# Fitting a minibinder to a Mycoplasma YigZ family protein

The surface this binder covers is formed by two helical stretches of a Mycoplasma YigZ family protein and the loops beside them. Isoleucines and prolines give it nonpolar patches, asparagines offer hydrogen bonds, and lysines scatter positive charge across it.

Target sequence: MFELIIKKSTFIAFAYEVTSKSQVSEINQELWKLHPKAKHICYAYLIFENGRLEEKGDDNSEPKGSAGIPLLNLLKIQKRQNIAVFVIRYFGGILLGKNKLPGAYIKTASGALKILDNKL

The binder is a 68-residue helical miniprotein, starting from this sequence: SRREELIDEFDEYEERDDDDDEELEPFLQQIYEVFAEEGGEEELESIISQGMSISTFIAILIAYLEDQ

Predicted structure:
């Protein structure tokens, strides 16, 4: 788990080793149960499953392209495989400009990925 | 180092409250020079850049440089 507070919004990221899309779906459901008051839970994954590389970025209700695709690109540029990263956002009363929002997701997710790497 | 200076400069940009993206093109050019000198150009080809703002693209590249 890695947490950042940016302009009073709280961003909490988790990174997981995963081998299937069903594991990602289970994690997503569990995170919503644990964080029912979150404004957004966005995620991305790269998974080698059934002989294919599966990839996705999910913005949840954030503006299109502002969270999920940036997170997916973070996984791709770092050459990750069998990884999912989730970022939970609680709105804190101060709007991040549209130009700064993706950076907040990326920075928080990068912190969680570094924590995962250190556990290996 | 030049890598560390660029990382620090982007952190300062992220803390500002303005939305002036036009200053970022020269900054992106400096980042490209680091990739050309130190490697990472092949990794750039793996990412989905269509429809991405310049500030988002820079954030991804900076995260890559921090991880190296």

Each step makes one change to the parent sequence, meaning the best design so far, and the change is carried forward only if it improves predicted binding. All the structures and binding effects described here come from computation, not from measurement.

## Helix 4 and the acidic side of the binder

Ala59Met, in helix 4, is predicted to make the binder hold the target far more loosely. The binder's alanine only grazes Gly103 and Ile106 of the target, and with methionine there is no reliable model of the complex. A likely reading is that the helices lie too close here for a long side chain.

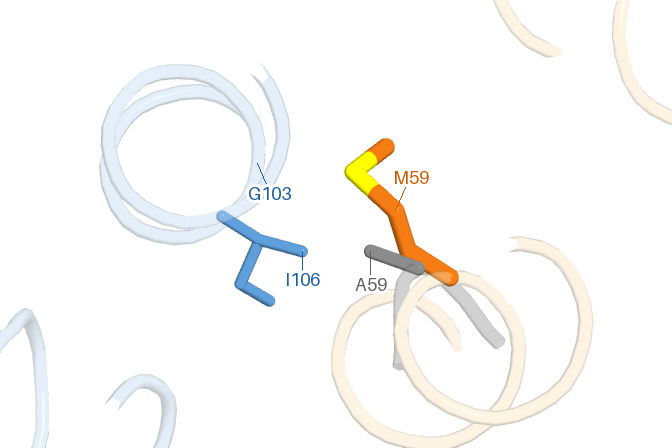
Ala59Met beside target Gly103 and Ile106, with the old side chain in gray, the new one in orange and target residues in blue. The close-ups each come from a single predicted structure, whose polar contacts are dashed; some don't hold up in repeat predictions, and the text doesn't count them.

For the Asp18Lys variant, the predicted affinity holds about steady. This binder loop residue makes a backbone hydrogen bond to target Lys100 both before and after the change. Reversing a charge near a lysine sounds drastic, but a backbone contact need not depend on the side chain.

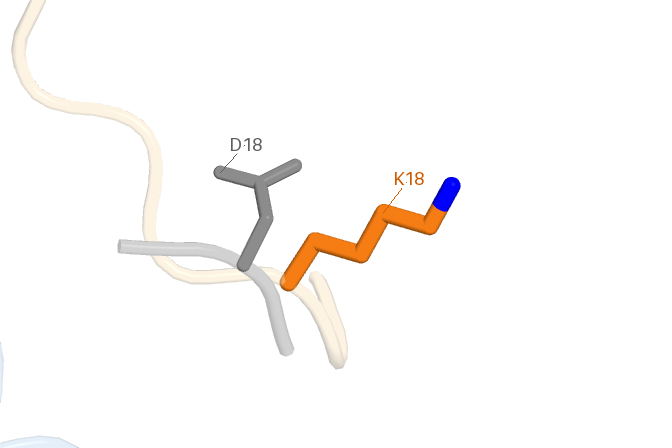
Asp18Lys, with no target residue near enough to be drawn.

With Asp11Pro in place, predicted binding falls sharply. The aspartate, in binder helix 1, forms a salt bridge with target Lys107, whereas the variant cannot be placed on the target with confidence. Proline removes the charge and also lacks the backbone NH that a helix uses, so either loss could be responsible.

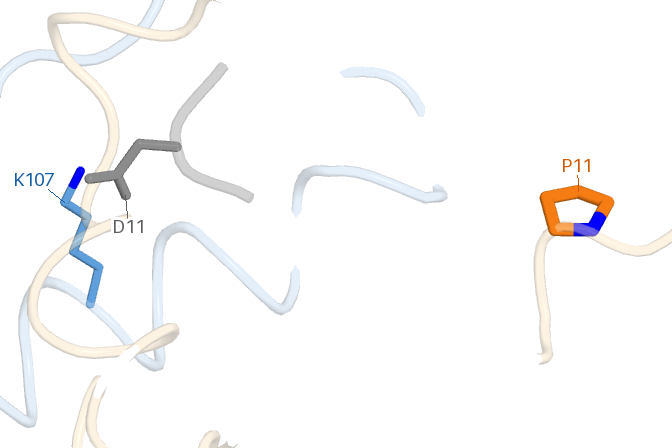
Asp11Pro and target Lys107, with the variant laid onto the parent's pose.

## Around the target's Ile77

Leu44Glu, in binder helix 3, gives a much looser predicted hold on the target. The leucine makes only glancing contact with target Ile77, yet the glutamate variant has no convincing bound arrangement. Leucine may help pack the binder's own helices, a job that suits a charged group poorly.

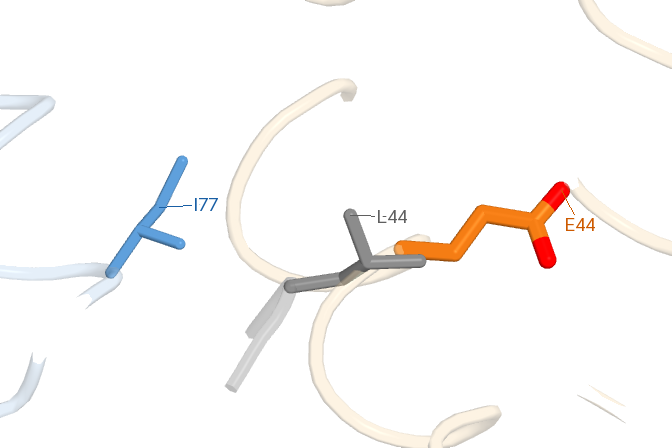
Leu44Glu next to target Ile77.

For the Ile60Trp variant, the computed affinity declines steeply. From helix 4, the binder's isoleucine rests against target Asn73, Ile77 and Ile106, and with tryptophan the docking becomes uncertain. Both side chains are hydrophobic, which suggests that the indole ring is simply too big for the space.

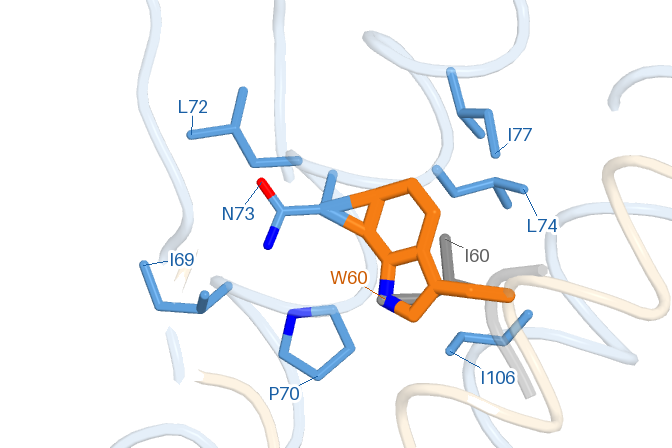
Ile60Trp among target Ile69, Pro70, Leu72, Asn73, Leu74, Ile77 and Ile106.

## The acidic loop

With Asp18Gln in place, predicted binding stays roughly level, so the parent sequence stands. The binder's backbone hydrogen bond to target Lys100 fades to a faint touch at no evident cost. Negative, positive and neutral residues fare alike here, implying that this side chain contributes little.

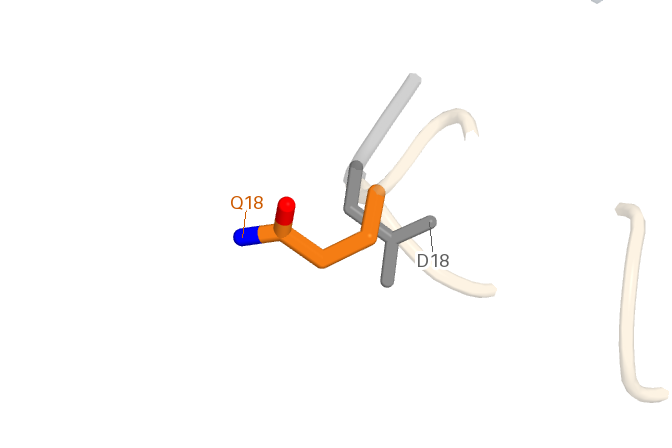
Asp18Gln, with no target residue within drawing distance.

## Helices 3 and 4 and the loop between them

Tyr64Phe is predicted to loosen binding. The tyrosine in binder helix 4 lies against target Ile77, while phenylalanine keeps no steady contact with the target.

The effects spread. Binder Glu43 stops packing against target Lys79, and binder Ile47 and Ile48 lose their packing and backbone hydrogen bond, respectively, with target Asn73. Binder Arg16, Met52 and Ala59 gain contacts with target Lys7, Asn73 and Ile106, in that order, without making up the difference. The tyrosine hydroxyl may help seat the ring, although no hydrogen bond from it to the target is seen.

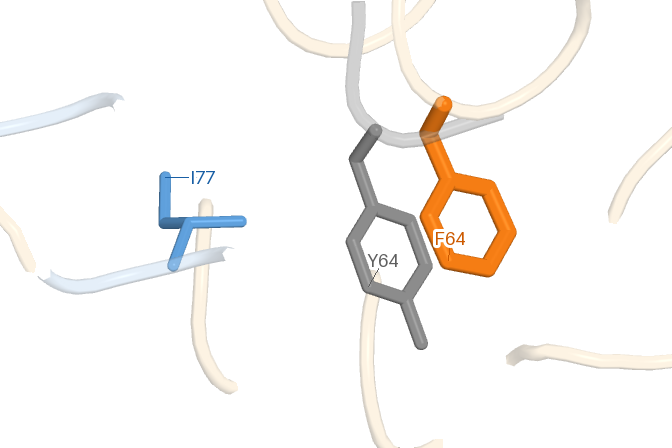
Tyr64Phe next to target Ile77.

For the Leu44Phe variant, the predicted affinity drops a long way. The leucine's light touch on target Ile77 gives way to a complex that cannot be modelled reliably. Since glutamate also fares badly, this binder position seems to need leucine's shape as well as its nonpolar character.

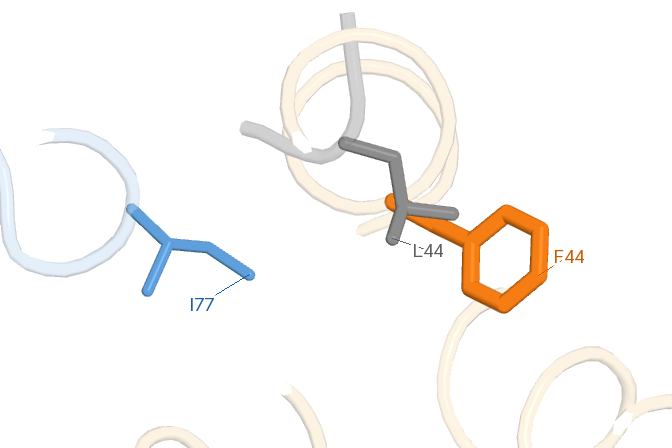
Leu44Phe and target Ile77, with the variant superimposed on the parent's pose.

With Met52Thr in place, modelled binding falls heavily. The methionine, in a binder loop, brushes target Ile69 and Asn73, and the threonine variant finds no dependable placement. Such slight contacts do not explain so large a loss, though a short, branched residue might reshape the loop.

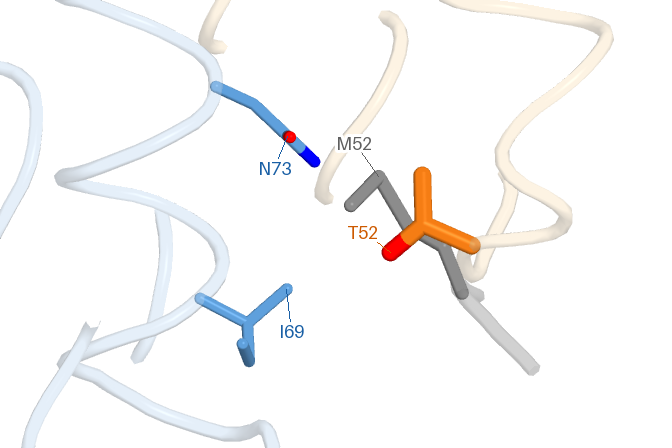
Met52Thr near target Ile69 and Asn73.

Asp67Gly is predicted to bind about as well as the parent sequence, and is not kept. The aspartate at the end of binder helix 4 sits near another negative charge, target Asp117, while glycine makes no lasting contact. Perhaps the repulsion is mild, or glycine's poor helix-forming tendency cancels the relief.

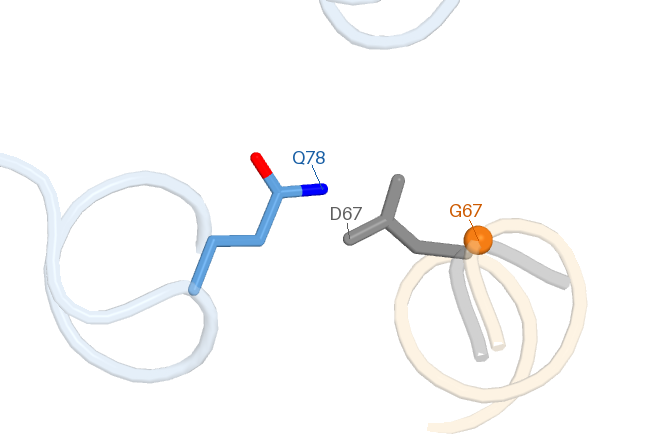
Asp67Gly near target Gln78.

For the Ile60Thr variant, the predicted affinity declines. In place of the isoleucine's packing against target Asn73, Ile77 and Ile106, there is no well-defined complex. Threonine keeps the branched shape but brings a hydroxyl, which probably sits badly in these largely nonpolar surroundings.

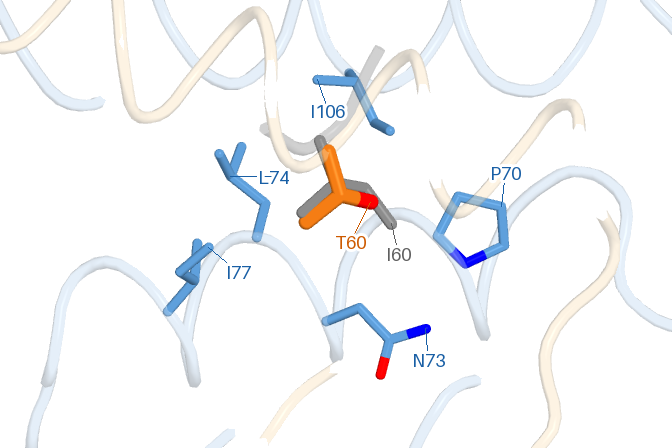
Ile60Thr among target Pro70, Asn73, Leu74, Ile77 and Ile106.

## Around the target's Lys100 and Pro102

With Tyr13Glu in place, predicted binding falls steeply. The tyrosine in binder helix 1 leans on target Lys100 and makes a backbone hydrogen bond to it, but the variant has no trustworthy bound position. Glutamate might look like a natural partner for lysine. Much of a lysine is hydrocarbon, however, and a ring lying against it appears to be worth more here than an opposite charge.

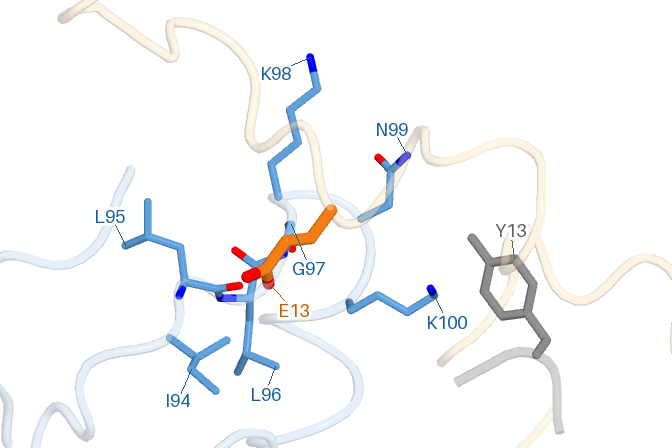
Tyr13Glu laid onto the parent's pose, with the target stretch from Ile94 to Lys100.

Thr56Ala is predicted to tighten binding, and it joins the parent sequence. In binder helix 4, threonine touches target Pro70 and Pro102, and alanine keeps only Pro102. Binder Ile60 now reaches target Pro70, while binder Asp21 loses its hydrogen bond to target Asn99. Alanine is small and favors helices, so it may let helix 4 settle more snugly against the prolines.

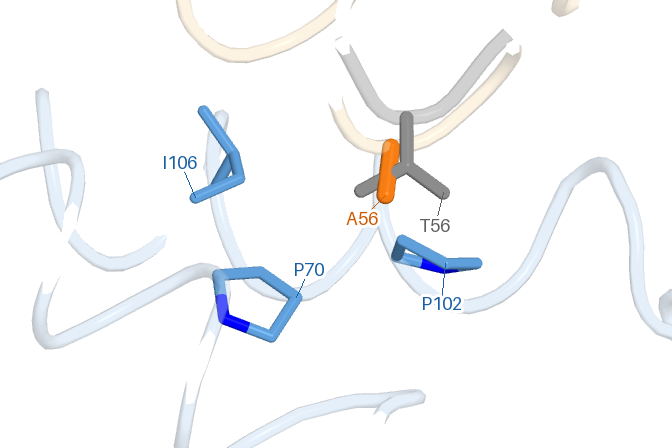
Thr56Ala facing target Pro70, Pro102 and Ile106.

## The flanks of the interface

For the Tyr64Leu variant, the computed affinity declines sharply. The binder's tyrosine covers target Ile77, and with leucine the model no longer settles on a credible complex. Alongside the milder loss with phenylalanine on the earlier parent sequence, this suggests that both ring and hydroxyl matter.

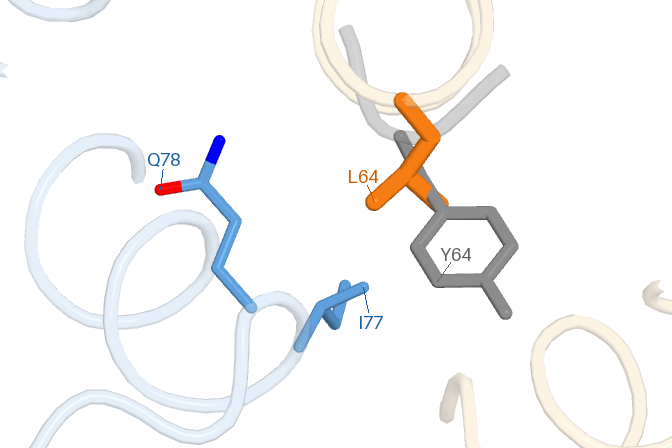
Tyr64Leu beside target Ile77 and Gln78.

With Arg16Met in place, predicted binding falls. This binder loop position keeps its backbone hydrogen bond to target Lys100, so the contacts leave the loss unexplained. One possibility is that arginine's positive charge steadies the very acidic stretch of binder around it.

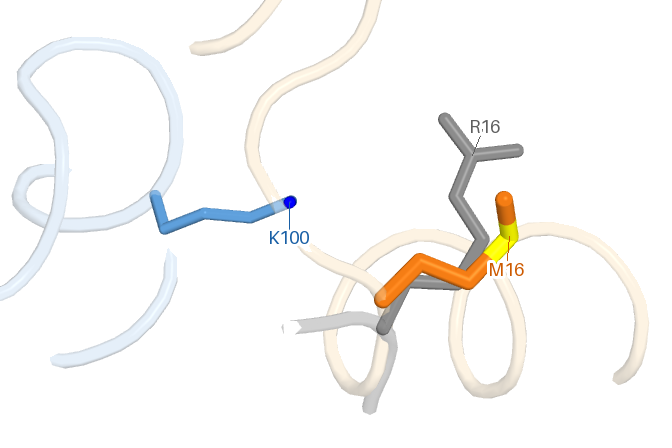
Arg16Met next to target Lys100.

Ile48His gives a tighter predicted hold and is carried forward. In the loop after binder helix 3, isoleucine makes a backbone hydrogen bond to target Asn73 and packs against target Lys76. Histidine merely skims that asparagine, and binder Ile47 takes over the contact with the lysine. The gain may come from a better arrangement of the loop, since histidine itself does little at the interface.

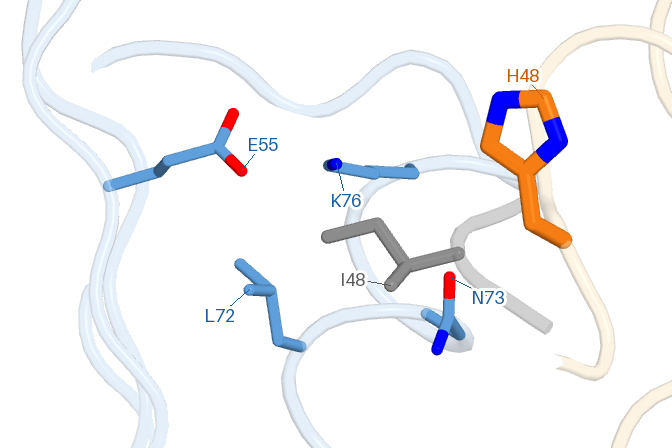
Ile48His with target Glu55, Leu72, Asn73 and Lys76.

## The middle of helix 4

For the Ile60Val variant, the predicted affinity improves, and valine enters the parent sequence. It keeps the isoleucine's contacts with target Pro70, Asn73 and Ile106 and gives up target Ile77. Valine is a carbon smaller than isoleucine and close to threonine in shape, without the hydroxyl. Taken with the tryptophan and threonine steps, this points to a tight space that prefers a compact, nonpolar occupant.

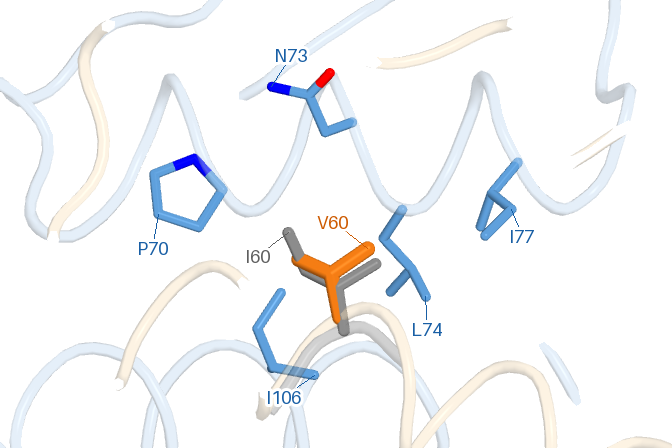
Ile60Val among target Pro70, Asn73, Leu74, Ile77 and Ile106.

## Helix 1 and the acidic loop

With Asp19Trp in place, predicted binding falls. In the parent sequence, this loop aspartate nestles against target Gly97, hydrogen bonds to the backbone of target Lys98 and makes a backbone hydrogen bond to target Asn99. Tryptophan holds no stable contact.

Nearby, binder Tyr13 and Asp18 lose their hold on target Lys100, which instead takes a backbone hydrogen bond from binder Glu14 and a salt bridge from binder Asp17. The bulky ring seems to displace a loop that the small, polar aspartate helps anchor.

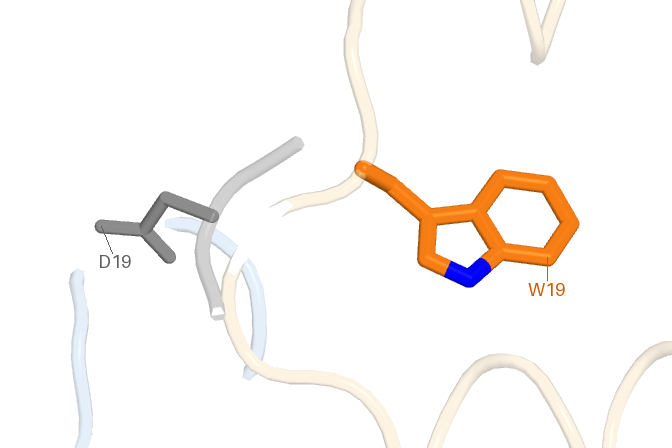
Asp19Trp, with the parent binder laid onto the new pose and no target residue close enough to be drawn.

Glu14Asp is predicted to bind more loosely than the parent sequence. The glutamate in binder helix 1 only lightly touches target Lys100, Gly103 and Ala104, whereas aspartate forms a salt bridge with target Lys107. The contacts alone would suggest a gain. Aspartate's weaker preference for helices may outweigh it, especially as binder Asp11 already pairs with that lysine.

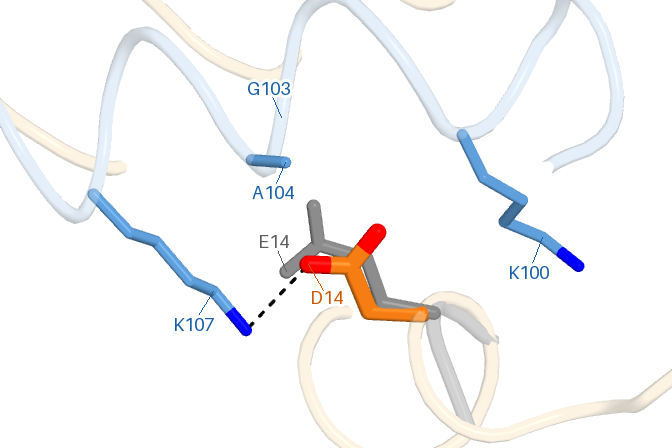
Glu14Asp with target Lys100, Gly103, Ala104 and Lys107.

## The whole interface

The best design combines Thr56Ala, Ile48His and Ile60Val. It is predicted to bind far better than the starting design, and its interface is modelled with confidence.

Final sequence: SRREELIDEFDEYEERDDDDDEELEPFLQQIYEVFAEEGGEEELESIHSQGMSISAFIAVLIAYLEDQ

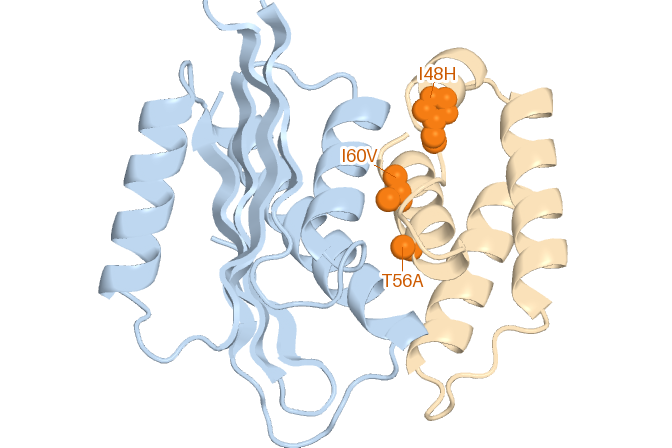
The final complex, with the target in pale blue, the binder in pale orange and the side chains changed by Thr56Ala, Ile48His and Ile60Val as orange spheres.

At the center, the predictions favor a helix with compact, nonpolar side chains. Binder Ala56 meets target Pro102, binder Ala59 meets target Ile106, and binder Val60 fits among target Pro70, Asn73 and Ile106. Around these, binder Phe35, Ile47 and Tyr64 gather on target Ile77, while binder Met52 lies across target Ile69, Pro70 and Asn73. Histidine is preferred to isoleucine at binder position 48.

On the polar side, the favored design pairs binder Asp11 and Asp17 with target Lys107 and Lys7. Binder Tyr13 and the loop after it hold target Lys100 through packing and backbone hydrogen bonds, and binder Asp19 fits against the target from Gly97 to Asn99. Binder positions 18 and 67 tolerate the changes tried.

The predictions argue against bulk at binder positions 19, 59 and 60, a polar group at 60, and proline at 11. They also favor keeping the binder's Tyr13 and Tyr64, along with Glu14, Arg16, Leu44 and Met52, whose side chains matter more than their contacts first suggest. Above all, this target appears to reward a close fit of small side chains in the middle, with larger ones packed around them.